Binding an Rrf2 family regulator with a minibinder

A phenylalanine on one of the target's helices lay at the heart of this site, surrounded by polar and positively charged side chains. The target was an Rrf2 family transcriptional regulator from Desulfomicrobiaceae, and the binder was a 69-residue minibinder. All structures and outcomes described here were computed, not measured.

Target sequence: MRISARTRYATRILLDLAEHAASAPSPVSDVAARTGITPQFIEQIMKTLRRCGLVASRRGVAGGYVLAADPASISLGTIVRCTEELQDLAPCVDESERCHRADGCRTRQAWQRVSQVLFAELDAISLQELLSGDVQQCAGATGPLDGGESA

Starting binder: GPNLETIMEIETPKALYKIAKLPPAPKHGPGIKWYQVIVFYKNGDIEVFEMPEEQIEVYVEDLQEEARQ

A model of the two together, with the target as the first chain:
């Protein structure tokens, strides 16, 4: 299972705004230049992020977008809930032929359990941690990095 | 270019969107498909821009939802 493209792009846009939070508001053109995301796509994503209260717009010649919440309070789970419709992310959830399996199916219960763990992990990772790089160093860092070589 | 084959048309209350696949170009990098979007606004304005495959997939989903409203 992969994270949706909308969620990945929203996360990249939010991270860019957070990294430039001490500067003036970011016009879409600045965000596009820094992230490589098409301006028209950024504008579409911004509509969603504004509705969720994660960004705000500023009017005028020095206007643009700013974060509307503290990066420490914005988790990956927050972003997922904003960019995905409020629906179960578990596989096999479907209102058509799969309804009776969803109501009492043992496999549905297993996927609900996995979904709960997934969101617990997503909620544990903040935008602030992404800015600082802490997440990159903590999870699975004991892999095959023999010899202490790092990039 | 004007020789591009339109692969999708989406009409929304605000505009008609025509989407066509672009041929490979050095500026777009290897292995990434790019698309041209032409927007014909109801007021007569025309906008043209380019978008890579992954972004176009999401963009189209939202346009199709807007078209149903």
């Amino acid at each position: 299972m992969r994270i949706s493209a909308r969620t990945r792009y929203a996360t990249r846009i939010l991270l860019d705004l957070a990294e430039h939070a001490a500067s003036a508001p970011s016009p879409v053109s600045d965000v596009a230049a820094r992230t490589g995301i098409t301006p028209q796509f950024i504008e579409q994503i911004m509509k969603t992020l504004r509705r969720c209260g994660l960004v705000a717009s500023r009017r005028g010649v020095a206007g643009g977008y700013v974060l509307a919440a503290d990066p420490a309070s914005i988790s990956l789970g927050t972003i997922v809930r904003c960019t995905e419709e409020l629906q179960d992310l578990a596989p096999c959830v479907d209102e058509s032929e799969r309804c009776h399996r969803a109501d009492g199916c043992r496999t549905r219960q297993a996927w609900q359990r996995v979904s709960q763990v997934l969101f617990a992990e997503l909620d544990a990772i903040s935008l602030q941690e992404l800015l600082s790089g802490d997440v990159q160093q903590c999870a699975g860092a004991t892999g095959p990095l023999d010899g202490g070589e790092s990039a | 270019g004007p020789n591009l084959e339109t692969i999708m048309e989406i009409e929304t209350p605000k505009a008609l969107y025509k989407i066509a696949k672009l041929p490979p170009a050095p500026k777009h990098g290897p292995g990434i498909k790019w698309y041209q979007v032409i927007v014909f606004y109801k007021n007569g304005d025309i906008e043209v821009f380019e978008m890579p495959e992954e972004q176009i997939e999401v963009y189209v989903e939202d346009l199709q939802e807007e078209a149903r409203q």

The binder met the target with its fourth strand and its helix, gathering Met51, Gln55, Val58 and Tyr59 around that phenylalanine, Phe41. Each mutant carried replacements in the parent, meaning the best binder so far.

1. F49Y and Y59N changed Phe49, which rested on target Gln40, and Tyr59, which lay against target Phe41 and Gln44. The mutant was predicted to bind far more weakly. Tyr49 still met Gln40, and Asn59 hydrogen-bonded to Gln44 but no longer reached Phe41. Binder Met51 also lost target Thr38. A hydrogen bond was probably a poor exchange for aromatic packing.

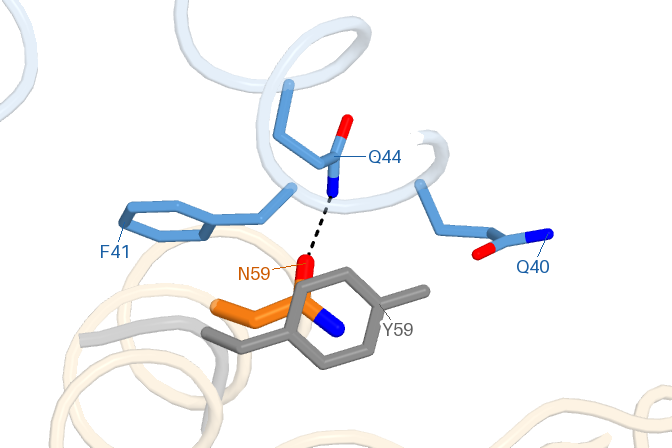
Y59N beside target Gln40, Phe41 and Gln44, with the old side chain gray, the new one orange and the target's residues blue. In every panel, a dashed line is a polar contact in that particular model; some don't hold up in repeat predictions, and the text doesn't count them.

2. Q55E and D62L altered the helix. Gln55 sat against target Tyr9, Ile37 and Phe41 and hydrogen-bonded to Thr38, while Asp62 made a salt bridge with target Arg6 and a hydrogen bond to Gln44. The pair was predicted to be helpful, and this mutant became the parent. Glu55 kept the old contacts and added packing against Thr38. Leu62 settled against target Arg6, Gln44 and Ile45, suggesting that this patch suited a nonpolar side chain. Binder Glu65 now paired with Arg6, and Glu66 with target Gln44 and Lys47, although binder Glu54 lost its contact with target Ala5 and its hydrogen bond to Tyr9. Neither replacement could be credited alone.

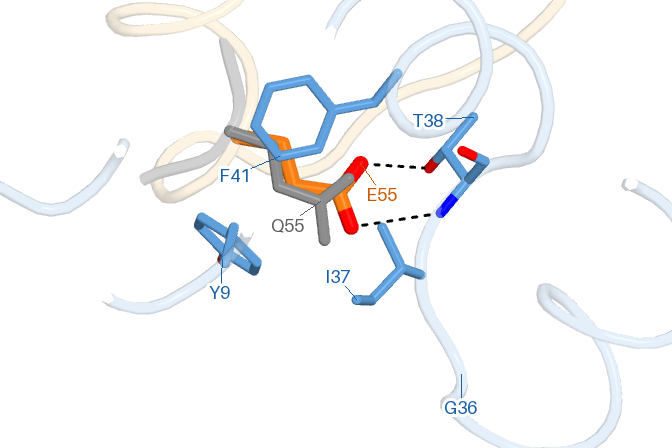
Q55E among target Tyr9, Ile37, Thr38 and Phe41.

3. F49N, E50K, E61K and L63F came together. Phe49 had leaned on target Gln40 and Glu61 had paired with target Arg6, whereas Glu50 and Leu63 only grazed target Thr38 and Gln44, respectively. A much weaker binder was expected. No reliable bound arrangement emerged, but a lysine facing Arg6 could have turned attraction into repulsion.

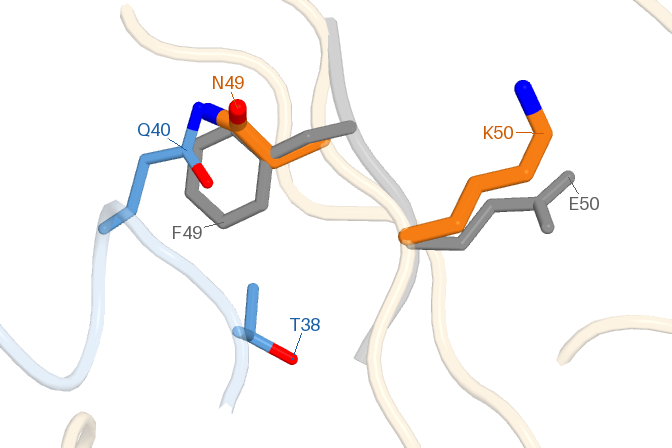
F49N and E50K laid onto the parent's pose near target Thr38 and Gln40.

4. E47Q, M51K, L63F and E66L spanned strand and helix. Glu47 had hydrogen-bonded to target Gln40, Met51 had covered target Thr38 and Phe41, Leu63 had brushed target Gln44, and Glu66 had engaged Gln44 and Lys47. The set was predicted to be very harmful, and the mutant's placement was uncertain. A charge beside Phe41 and a lost salt bridge to Lys47 were both plausible costs.

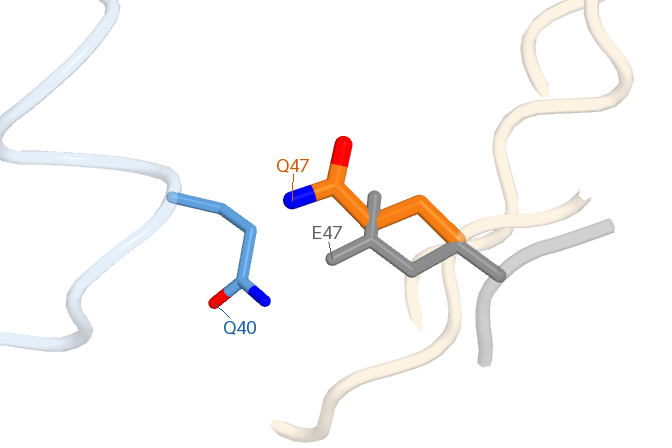
E47Q overlaid on the parent's pose beside target Gln40.

5. E47R, F49W, E55Y and E61I replaced both partners of target Gln40, the glutamate hydrogen-bonded to target Thr38, and a partner of target Arg6. Binding was predicted to be far weaker. The model offered no dependable new contacts, although tyrosine may have been too bulky for the place Glu55 had occupied against the target's loop.

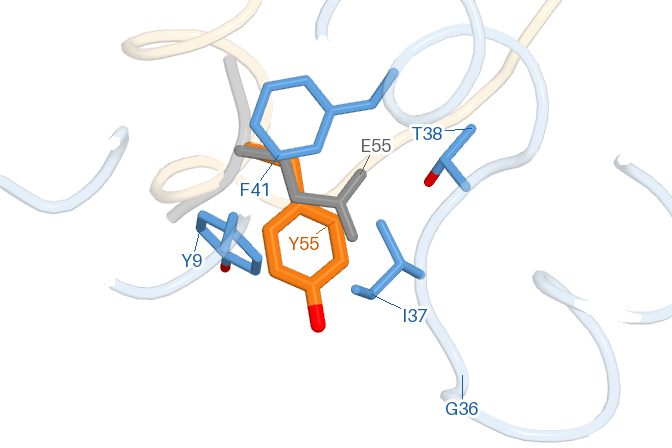
E55Y superimposed on the parent's pose among target Tyr9, Ile37, Thr38 and Phe41.

6. F49L and L63F removed the ring resting on target Gln40 and added one where Leu63 had skimmed target Gln44. This mutant was expected to be a much weaker binder, and it could not be positioned with confidence. Both positions stayed hydrophobic, so side-chain shape probably mattered at one or both.

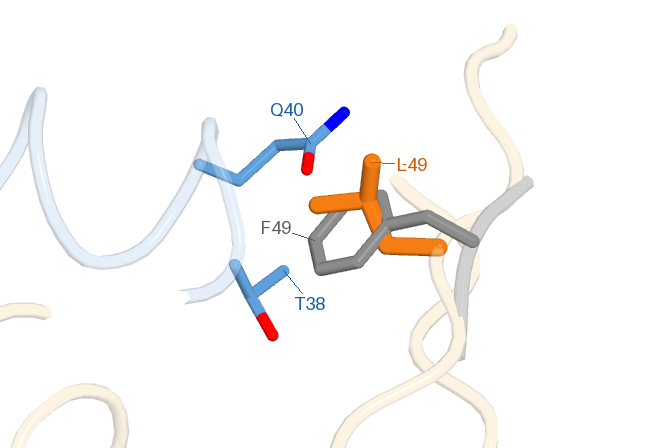
F49L laid onto the parent's pose near target Thr38 and Gln40.

7. F49L and L63N were combined with V58F and Y59F. The first two positions had met target Gln40 and, faintly, Gln44. Val58 had nestled against target Ala5, Arg6 and Phe41, and Tyr59 against Phe41 and Gln44. The combination was predicted to be severely harmful. Without a trustworthy complex, crowding by the larger Phe58 remained only one possible cause.

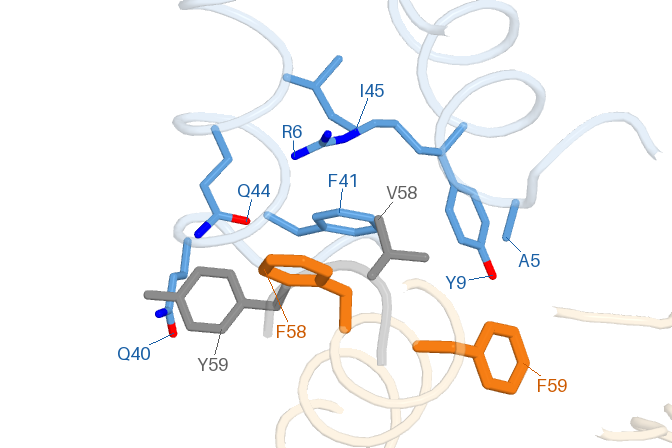
V58F and Y59F with target Ala5, Arg6, Tyr9, Phe41 and Gln44.

8. F49W, E54K, Y59K and E66L changed residues that had touched, in order, target Gln40, Tyr9 (lightly), Phe41 with Gln44, and Gln44 with Lys47. The mutant was predicted to bind much more weakly. Its bound geometry was unresolved, but removing two acids and adding two lysines probably suited this basic site poorly.

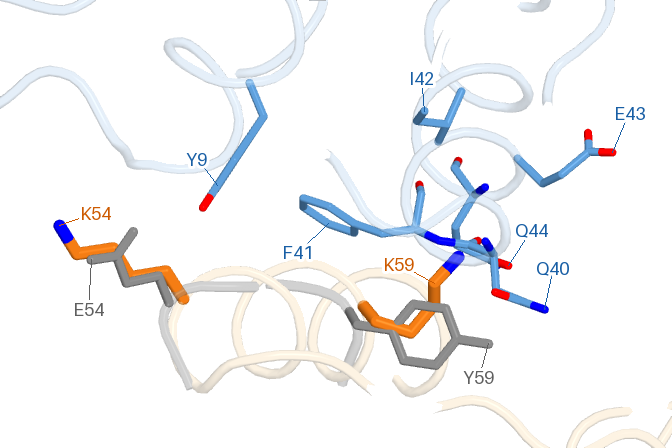
Y59K and E54K overlaid on the parent's pose near target Tyr9, Phe41 and Gln44.

9. E55Q restored the original glutamine beside target Thr38, while Y59S removed the ring lying on target Phe41 and Gln44. A weaker binder was expected. Gln55 kept the hydrogen bonds to Thr38, and Ser59 still touched Phe41 and hydrogen-bonded to Gln44. Binder Glu54 regained contacts, but Met51, Leu62 and Glu66 lost theirs with target Thr38, Ile45 and Gln44, respectively, suggesting a looser fit overall.

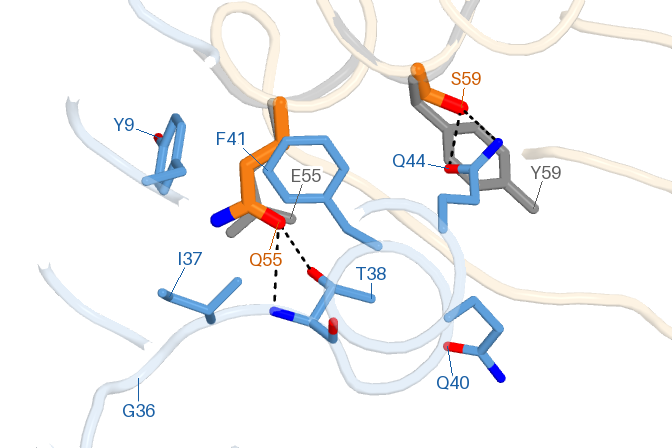
E55Q and Y59S near target Tyr9, Thr38, Phe41 and Gln44.

10. E47D shortened the acid that hydrogen-bonded to target Gln40, and L63Y enlarged a residue at the fringe of target Gln44. Together they were predicted to be very harmful, leaving no convincing model of the complex. Aspartate may have fallen short of Gln40, or the ring may have disturbed the binder's own packing.

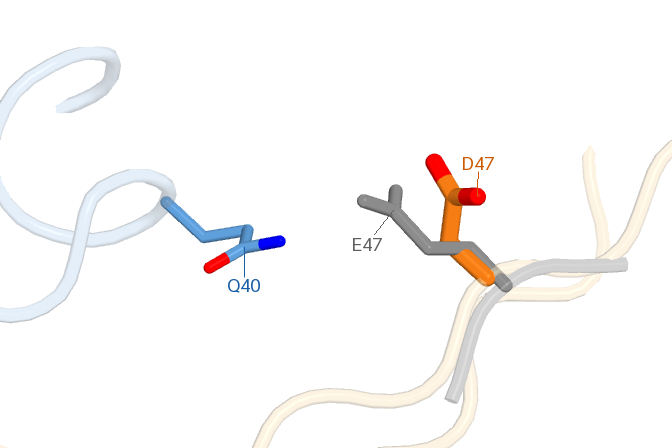
E47D superimposed on the parent's pose beside target Gln40.

11. E47Y and E61V replaced the glutamates that engaged target Gln40 and Arg6. The mutant was predicted to bind more weakly. Tyr47 found no lasting partner and Val61 only grazed Arg6, although binder Glu54 recovered its hydrogen bond to target Tyr9. The lost polar interactions probably outweighed that gain.

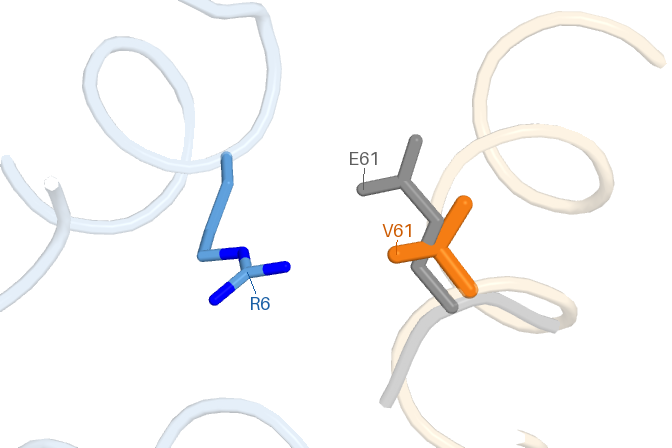
E61V beside target Arg6.

12. F49L and E55R altered the ring on target Gln40 and the acid tucked among target Tyr9, Ile37, Thr38 and Phe41. The result was expected to be a far weaker binder. No clear binding mode appeared. Arginine's side chain, being longer and a hydrogen-bond donor, probably could not stand in for an acceptor at Thr38.

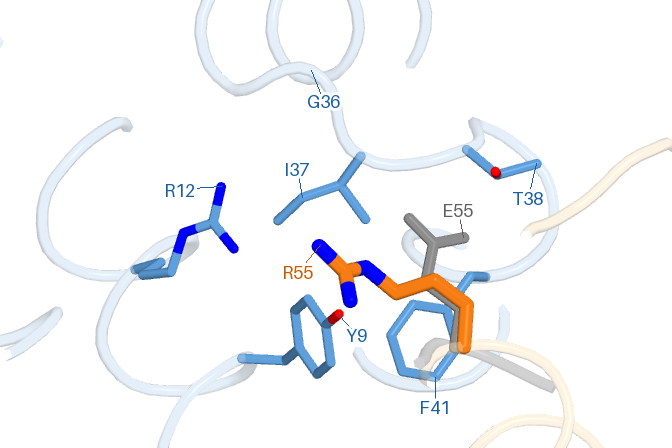
E55R laid onto the parent's pose near target Tyr9, Arg12, Thr38 and Phe41.

13. E65Q and E66R removed the acids paired with target Arg6 and Lys47, the latter acid also hydrogen-bonded to target Gln44. These replacements were predicted to be strongly harmful. Gln65 scarcely reached Arg6, Arg66 put a positive charge near Lys47, and binder Leu62 lost target Ile45. This end of the helix seemed to depend on complementary charge.

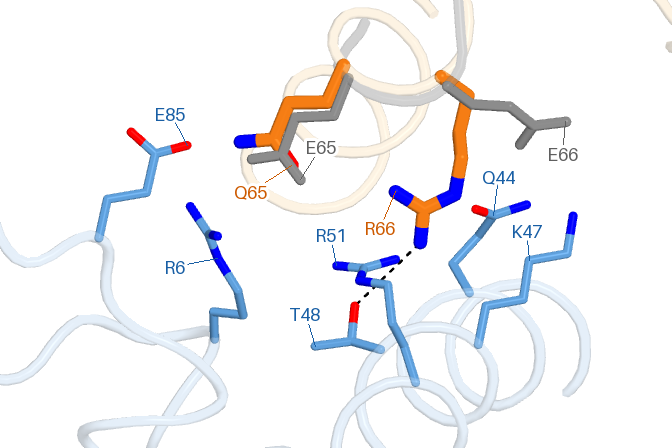
E66R and E65Q near target Arg6, Gln44, Lys47 and Arg51.

14. Y59H and E66M changed two neighbours of target Gln44, which had also touched target Phe41 and Lys47, respectively. Much weaker binding was predicted, and the new contacts could not be assigned reliably. A smaller, more polar ring may have covered Phe41 less well, and methionine offered Lys47 no charge.

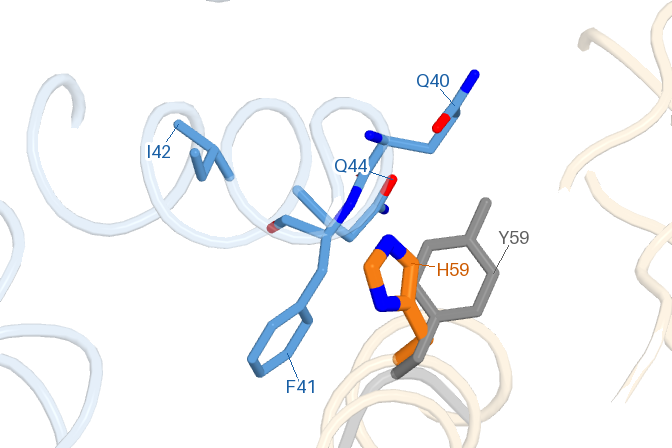
Y59H overlaid on the parent's pose near target Gln40, Phe41 and Gln44.

15. E61L and E66K replaced salt-bridge partners of target Arg6 and Lys47. This mutant was predicted to bind far more weakly. Leu61 hardly met Arg6, Lys66 faced the like-charged Lys47, and binder Leu62 lost its packing against target Gln44 and Ile45. As with Arg66, repulsion may have helped unseat the helix.

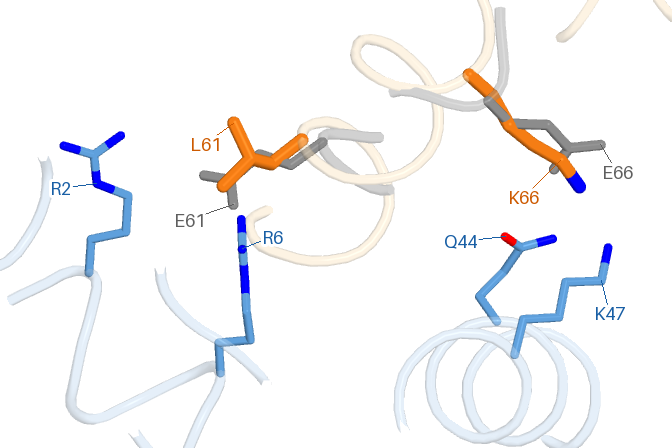
E66K and E61L with target Arg6, Gln44 and Lys47.

16. P52M and V58L changed a proline in slight contact with target Thr38 and the valine against target Ala5, Arg6 and Phe41. The pair was predicted to be very harmful. Met52 made no persistent contact and Leu58 kept valine's partners, but binder Leu62 lost target Ile45 and Glu66 lost its hydrogen bond to target Gln44. Extra bulk may have displaced the helix, or losing proline may have loosened the backbone before it.

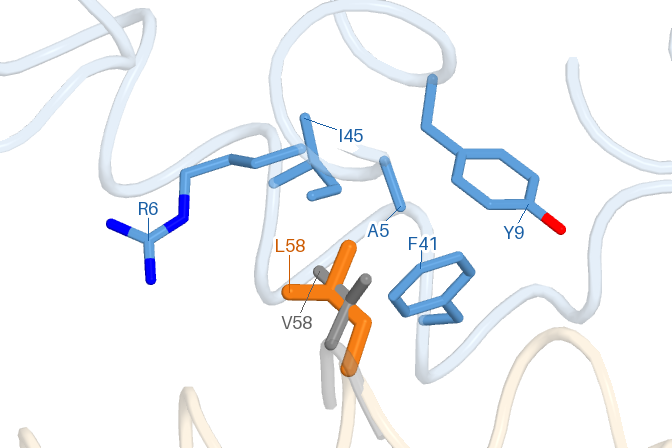
V58L among target Ala5, Arg6, Tyr9, Phe41 and Ile45.

17. K21L and I38V lay on the binder's second and third strands, where neither residue had steadily touched the target. They were predicted to be harmless but brought no clear gain, so the parent was retained. The new side chains also stayed off the interface, which probably explained the indifference.

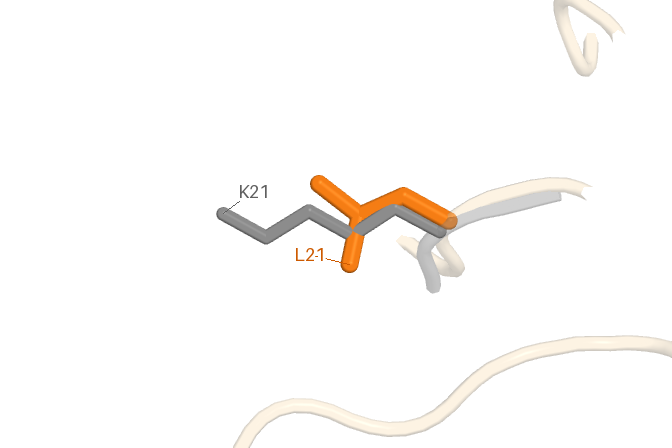
K21L, with no target residue close enough to be drawn.

18. V37I, F40Y and Y41R on the binder's third strand joined I56K on its helix, all at positions without regular target contact. The mutant was predicted to bind more tightly and became the parent. None of the new residues engaged the target, though binder Glu54 regained its packing against target Ala5 and its hydrogen bond to Tyr9. An indirect effect through the fold was possible, but the contacts did not identify the replacement responsible.

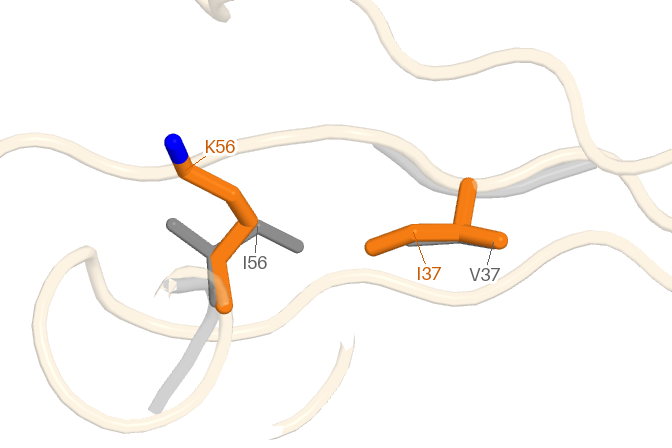
V37I and I56K, with no target residue near enough to appear.

19. M51R and E55V replaced two residues bordering target Thr38 and Phe41, with Glu55 hydrogen-bonded to both the backbone and side chain of Thr38. A far weaker binder was expected, and no credible docked structure resulted. Valine's side chain could not form those bonds, and arginine probably fitted poorly beside Phe41.

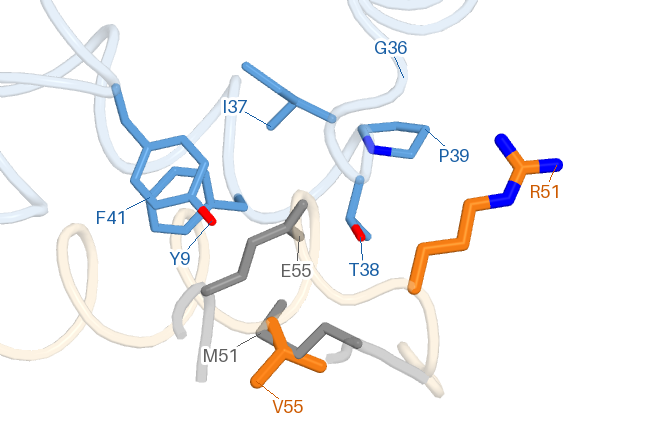
E55V and M51R superimposed on the parent's pose near target Tyr9, Ile37, Thr38 and Phe41.

The best design was mutant 18, which carried V37I, F40Y, Y41R, Q55E, I56K and D62L. It was predicted to bind far more tightly than the starting binder, with a confidently modelled interface.

Final binder: GPNLETIMEIETPKALYKIAKLPPAPKHGPGIKWYQIIVYRKNGDIEVFEMPEEEKEVYVELLQEEARQ

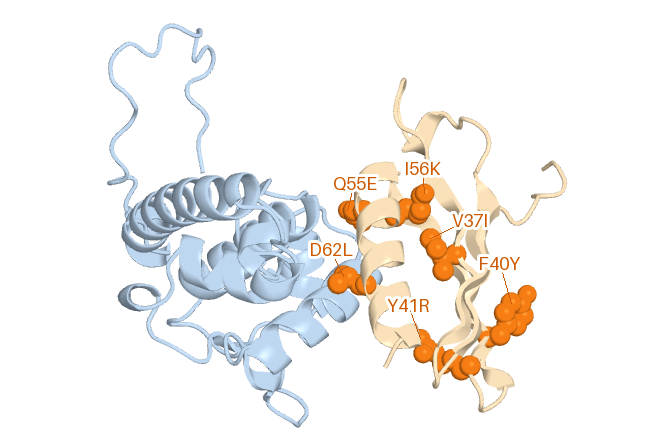
The whole final complex, with the target pale blue, the binder pale orange and the side chains that differ from the start as orange spheres.

The predictions favored a binder that enclosed target Phe41 with a flexible nonpolar Met51, a compact Val58 and an aromatic Tyr59, with Leu62 extending the packing to target Ile45. At binder position 55 they favored a hydrogen-bond acceptor for target Thr38, glutamate in the best design. Around this core, they preferred Glu47 and Phe49 at target Gln40, and acids facing the target's bases: Glu54 at Arg8, Glu61 and Glu65 at Arg6, and Glu66 at Lys47. Binder Arg68 also paired with target Glu85, an acid that lay close to binder Glu65.

The predictions disfavored positive charge facing Arg6 or Lys47, added bulk at binder position 58, and the loss of Phe49, Tyr59 or even the peripheral Leu63. Because replacements always came in groups, these preferences were inferences from combinations, and the predicted gain in mutant 18 suggested that residues away from the interface also deserved attention.